The target is a Roadblock/LC7 domain protein from Thermaceae: MSRHEELQGVVRSLRQAVPELTGAMVASTDGLSLATDLPEAEAARAAAMAATALGLGKRIAQTSALGGLEEVVVRGREGYLVVYAAGEKGVLAVTAPMGANLGLIHLEARQAASRIAQILG

The starting antibody Fv, its heavy (H:) and light (L:) chains each numbered sequentially, is: VH: QVQLVQSGAEVKKPGASVKVSCKGSGYDFEFSVLHWVRQAPGQRLEWIGEITAFYDEAKYNQKFKGRVTLTVDISASTAYMELSSLRSEDTAVYYCARIQIEDFFLAIGIWGQGTLVTVSS VL: DVVMTQSPLSLPVTPGEPASISCRSSQSLLDLFGFNLLNWYLQKPGQSPQLLIYGASNRFSGVPDRFSGSGSGTDFTLKISRVEAEDVGVYYCMQSLQTPKTFGQGTKVEIK

Modelled complex:
Amino acid sequence: MSRHEELQGVVRSLRQAVPELTGAMVASTDGLSLATDLPEAEAARAAAMAATALGLGKRIAQTSALGGLEEVVVRGREGYLVVYAAGEKGVLAVTAPMGANLGLIHLEARQAASRIAQILG
Amino acid sequence: QVQLVQSGAEVKKPGASVKVSCKGSGYDFEFSVLHWVRQAPGQRLEWIGEITAFYDEAKYNQKFKGRVTLTVDISASTAYMELSSLRSEDTAVYYCARIQIEDFFLAIGIWGQGTLVTVSS
Amino acid sequence: DVVMTQSPLSLPVTPGEPASISCRSSQSLLDLFGFNLLNWYLQKPGQSPQLLIYGASNRFSGVPDRFSGSGSGTDFTLKISRVEAEDVGVYYCMQSLQTPKTFGQGTKVEIK
């Protein structure tokens, strides 16, 4: 099974575990889309946005002495974008509506991020 | 520093093939997207194609379909462009270039030094 | 293919004066997020192209603020507020929305 197929499996499992998610994406920290359930037309830009948000989050955490970054939460009026570090090379991003169970999202997404880190090495 | 270093100039006869190499350094090559662009004397820049190292997947300008092959060797951090059935109008400087992330954009930002290919009888 | 058309093709300028280059695309360059996938490059004599502007209006790191980009959809403009000797070369617009990626004809800027 290719690394692409393994990553697609992680995306599918996460969406099954947290049905209220509206999208999921795995990217490299360089902004390359590696696996996603988003339409192809959206994937490249979503990956770039997720990688940029993570990079900024890491810099803020370091500069502000918060320790290693766990996640970045962007809360808008209509929902959430949550971005997780997936090892040193990977980024996991998920979207969810307002009112979503963030506790469940963090629990399942951290497990998914750990699996992604293993796949990317 | 991110750098792309290309192989040296080549002189070829019509009907021959040429293989230009592009070695990257200063970044994780497996997550790179490399573009190939050429410039004939006095002409505009012309996109040949792109290759995504992680997928080992190329997309080509249809103008070159059947004559161009893009490949990567991740362990050597090197991309290759092979152009076959050379014609005099293929005389040009051939560039490799790397996609990089800027804010929410992916843009060709780092260029190799170029490789002059001269096709003459 | 998306056709990119620049004007003028040749632009002699006096140092210290402004310069303006137009780029038109045969179709809109707006993506689904409302961003313009239009870049500007400068190719100085004897050098590889270098990125100046991405997303129609954003300066690449290290690019002086005398360079600015504007426009949306099909009509785009690169402006140099005060041309310097180091700004000579050929300027290209490039669309990255559609495959194949395509460039304008180039605008040669030179000191008169």

Every structure and binding outcome here comes from prediction, and nothing has been measured.

H:Ile101 rests against the target's Asp30 and Ala48. If H:I101L were adopted, would it be worth keeping?

Yes, predicted binding improves, and this variant becomes the working design. Leucine keeps both contacts and adds Ala51, while H:Leu106 gains Gly31. Moving the branch farther along the side chain probably suits this alanine-lined helix surface.

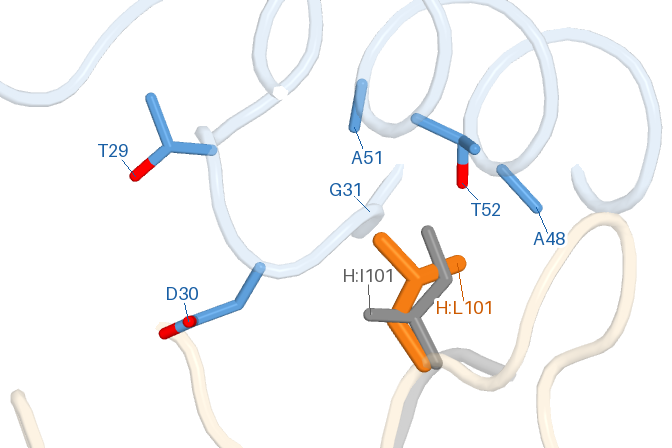
H:I101L near target Asp30, Ala48 and Ala51, with the old side chain gray, the new one orange and target residues blue. The close-ups each come from a single predicted structure, whose polar contacts are dashed; only those that persist from model to model count as bonds in the text.

H:Ile99 has no lasting target contact, and L:Leu32 only grazes Ala41 and Glu42. If we make H:I99L + L:L32V, do we lose affinity?

No, we are predicted to gain it, and both substitutions carry forward. L:Val32 settles against Ala41 and Glu42, H:Leu101 picks up Gly31, and H:Leu99 stays out of contact. The shorter valine may fit the helix better, though neither substitution is tested alone.

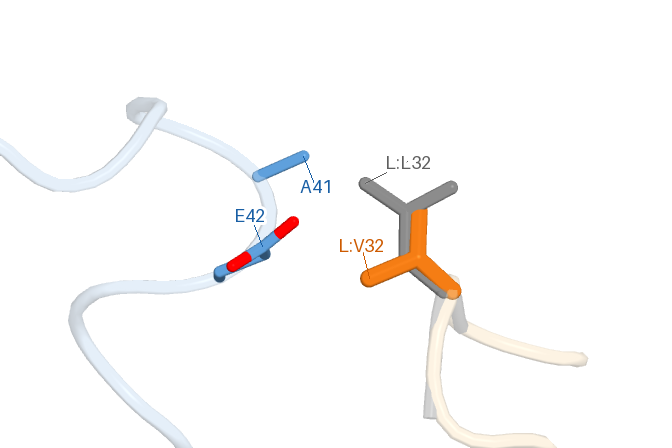
L:L32V beside target Ala41 and Glu42.

H:Asp103 makes a backbone hydrogen bond to target Thr52. If the binder carried H:D103L, would binding get stronger?

No, it is predicted to weaken sharply, so aspartate stays. Leucine finds no stable contact, and the interface rearranges: the Thr52 bond and the H:Arg98 salt bridge to Asp30 are among the losses, while H:Lys59 pairs with Glu40. Aspartate may help hold this loop in its binding shape.

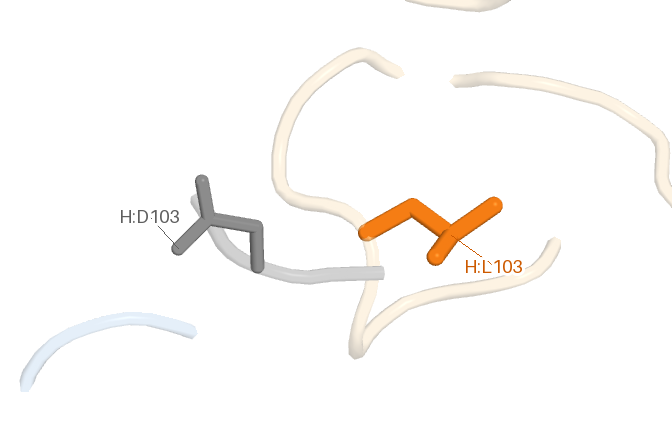
H:D103L, with the previous binder overlaid on the new pose.

H:Tyr55 lies against target His4 and Leu34 and hydrogen-bonds to the backbone of Ser33 and Leu34, while H:Ala107 makes no consistent contact. Would H:Y55F + H:A107V be worth adopting?

Yes, modelled binding improves, and both join the working design. H:Phe55 gives up the hydrogen bonds but keeps the packing, and H:Val107 remains off the target. The ring appears to matter more than the hydroxyl, although the gain could come from either substitution.

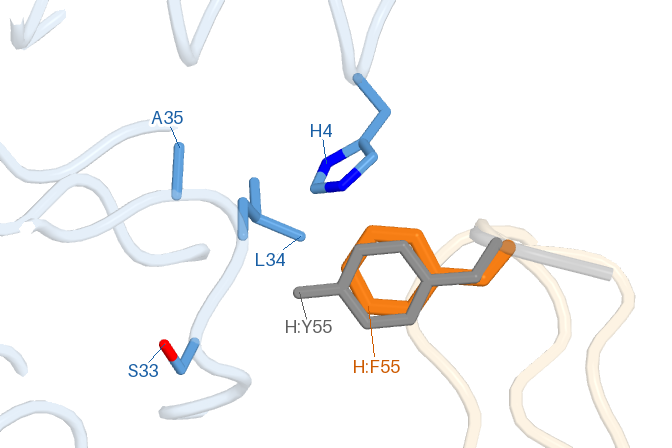
H:Y55F beside target His4, Ser33 and Leu34.

H:Leu106 leans on target Gly31. Do we lose affinity by making H:L106Q?

No, predicted affinity holds about level, and the working design is unchanged. Glutamine meets Ala44 and hydrogen-bonds to Arg45 and the backbone of Gly31 and Ala44. Those bonds may only repay the cost of taking a polar amide out of water.

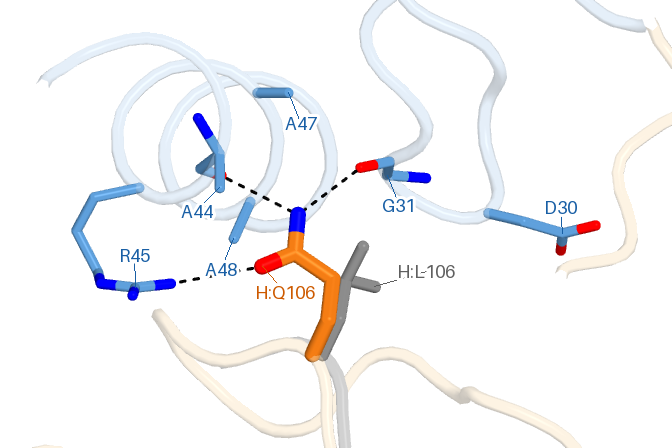
H:L106Q among target Gly31, Ala44 and Arg45.

H:Phe55 touches target His4 and Leu34, and H:Leu101 touches Asp30, Ala48 and Ala51. Would a binder carrying H:F55N + H:L101V bind more strongly?

No, computed binding is far weaker, and the pair is dropped. H:Asn55 has no lasting contact, while H:Val101 reaches Gly31 and Ala48 but not Asp30 or Ala51. Reduced hydrophobic coverage at two sites is the likely cause, with each one's share unknown.

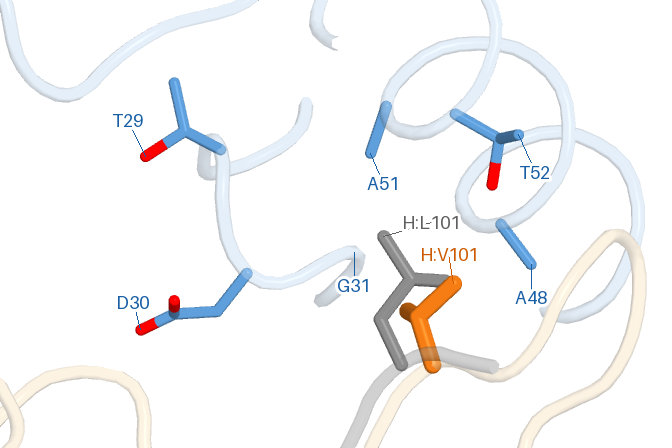
H:L101V near target Gly31, Ala48 and Ala51.

With H:Phe55 on target His4 and Leu34, and H:Leu106 on Gly31, would H:F55K + H:L106P be worth keeping?

No, predicted binding declines steeply. Lysine still reaches His4 and Leu34, but proline only brushes Ala44, Arg45 and Ala48, and H:Leu101 loses Ala51. A charge beside Leu34 may be costly, proline may distort the loop, or both.

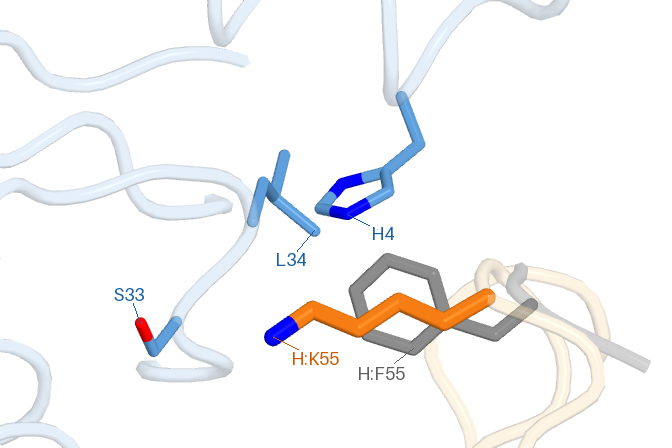
H:F55K beside target His4, Ser33 and Leu34.

H:Phe104 presses against target Met49 and makes a backbone hydrogen bond to Arg45. If we make H:F104L, does affinity fall?

Yes, it falls in the prediction, so phenylalanine stays. Leucine preserves both interactions and even adds Thr52, so the contacts do not explain the loss. A broad aromatic face may simply suit methionine better.

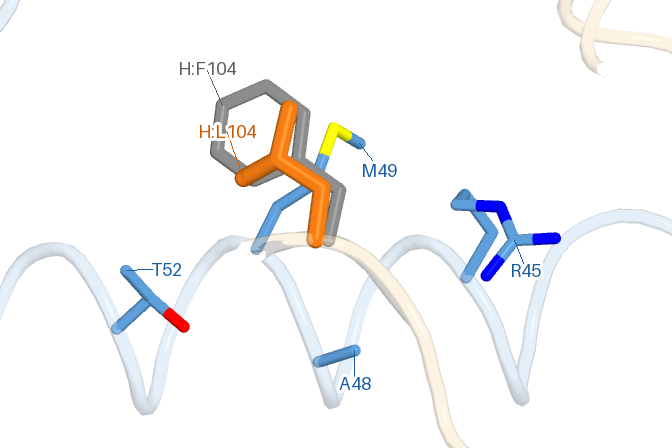
H:F104L near target Arg45, Met49 and Thr52.

L:Phe33 lies along target Glu42, Arg45 and Met49. If the binder carried L:F33L, would its grip strengthen?

No, expected binding stays about the same, and the substitution is left out. Leucine holds Glu42 and Arg45 but lets go of Met49, and L:Val32 loses Glu42. A smaller hydrophobic side chain seems sufficient here.

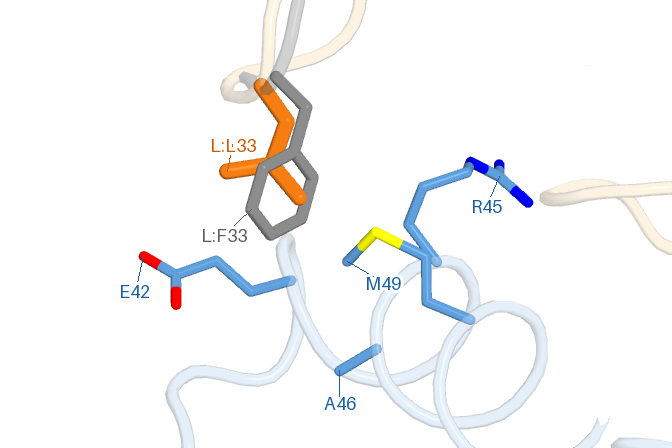
L:F33L near target Glu42, Arg45 and Met49.

H:Arg98 forms a salt bridge with target Asp30. If H:R98H were adopted, would it earn its place?

Not especially; predicted binding barely changes, and arginine remains. Histidine makes no regular target contact, and the bridge from H:Glu30 to Lys89 also disappears. These charge pairs may contribute little overall, perhaps because water competes for them.

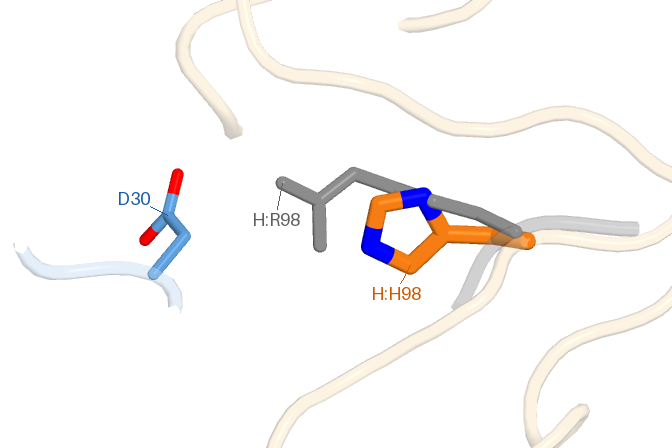
H:R98H beside target Asp30.

H:Phe54 nestles among target Arg3, His4, Leu7, Leu34 and Leu120, while H:Arg98 pairs with Asp30. Does H:F54R + H:R98Y cost us affinity?

Yes, computed affinity drops greatly, and neither is kept. H:Arg54 contacts only the like-charged Arg3, H:Tyr98 scarcely reaches Asp30, and H:Glu30 loses Lys89. Since the previous variant tolerates losing the same bridges, charge repulsion and the vacated leucine patch are the likelier causes, though tyrosine may contribute.

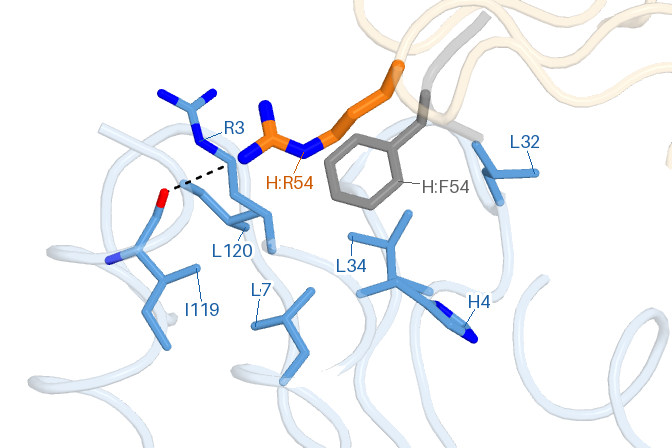
H:F54R among target Arg3, His4, Leu7, Leu34 and Leu120.

H:Phe104 still has its contact with target Met49 and its backbone bond to Arg45. Would H:F104N make binding stronger?

No, modelled binding weakens instead, and the variant is set aside. Asparagine retains both interactions, so again no missing contact accounts for the result. With both leucine and asparagine falling short, the ring's size or aromatic character probably matters.

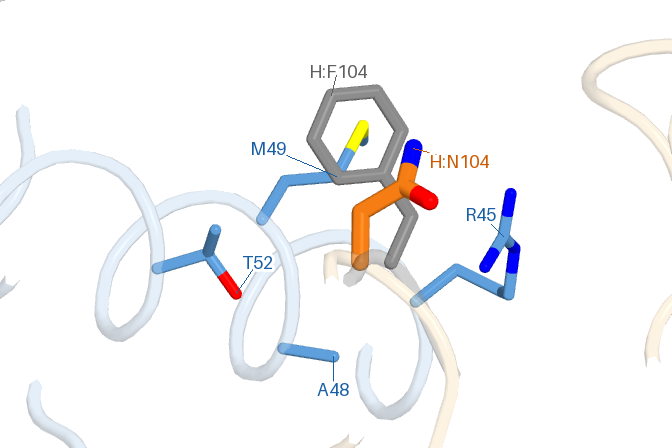
H:F104N near target Arg45 and Met49.

H:Val33 just skims target Leu32, and H:Phe55 covers His4 and Leu34. Would H:V33F + H:F55N be worth carrying forward?

No, predicted binding declines. H:Phe33 makes fuller contact with Leu32, but H:Asn55 hardly reaches His4 and leaves Leu34, and the H:Glu30 bridge to Lys89 breaks. Losing the ring at H:55 plausibly outweighs any benefit from the new one.

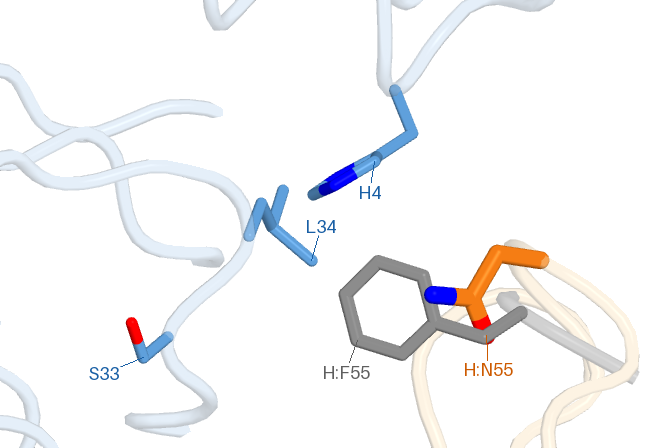
H:F55N beside target His4, Ser33 and Leu34.

H:Phe55 sits against target His4 and Leu34, and L:Asp31 forms a salt bridge with Arg45. If we make H:F55T + L:D31K, do we lose affinity?

Yes, the predicted loss is large, and the working design stands. Threonine keeps only His4, and L:Lys31 merely grazes Ala41. L:Val32 loses Ala41 and Glu42 and L:Phe33 loses Glu42, although H:Lys59 gains a bridge to Glu40. Reversing the charge near Arg45 may dislodge the light-chain loop, but that cannot be separated from removing the ring.

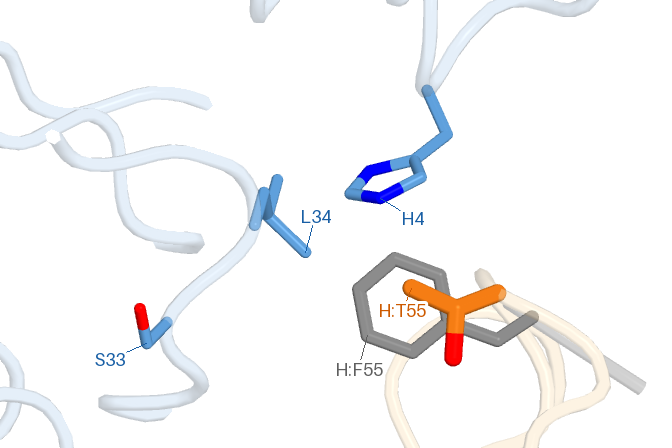
H:F55T beside target His4, Ser33 and Leu34.

The best design overall carries H:I99L + H:I101L + H:Y55F + H:A107V + L:L32V. It has a confidently modelled interface and is predicted to bind far better than the starting antibody.

Its sequence is: VH: QVQLVQSGAEVKKPGASVKVSCKGSGYDFEFSVLHWVRQAPGQRLEWIGEITAFFDEAKYNQKFKGRVTLTVDISASTAYMELSSLRSEDTAVYYCARLQLEDFFLVIGIWGQGTLVTVSS VL: DVVMTQSPLSLPVTPGEPASISCRSSQSLLDVFGFNLLNWYLQKPGQSPQLLIYGASNRFSGVPDRFSGSGSGTDFTLKISRVEAEDVGVYYCMQSLQTPKTFGQGTKVEIK

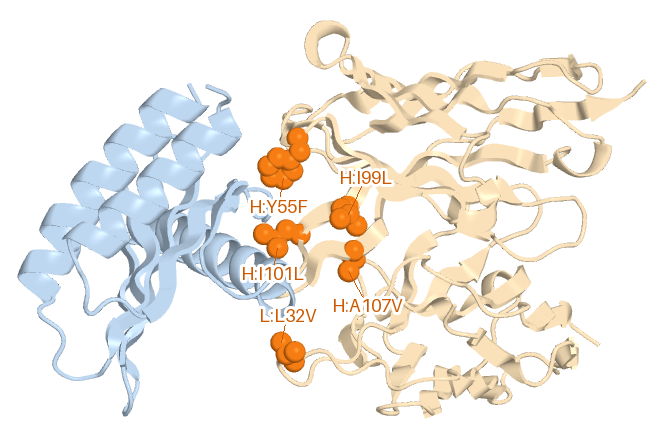
The final complex, with the target pale blue, the binder pale orange and side chains that differ from the start as orange spheres.

What, then, does this target want from a binder?

The predictions favor aromatic rings at H:54 and H:55, alongside the untested H:Phe31, over the target patch formed by His4, Leu7, Leu34 and Leu120, though the evidence comes from paired substitutions. Along the helix from Ala41 to Thr52, they favor leucine at H:101, aspartate at H:103 and phenylalanine at H:104, each supported by single substitutions. Less certainly, they favor a compact valine at L:32 and an acidic L:31 facing Arg45.

There is some latitude at H:98, H:106 and L:33, where histidine, glutamine and leucine respectively leave predicted binding about level. The models argue against positive charge near target Arg3 or Arg45, polar replacements for the heavy-chain interface rings, and possibly proline at H:106. Extra hydrogen bonds alone do not ensure a predicted gain.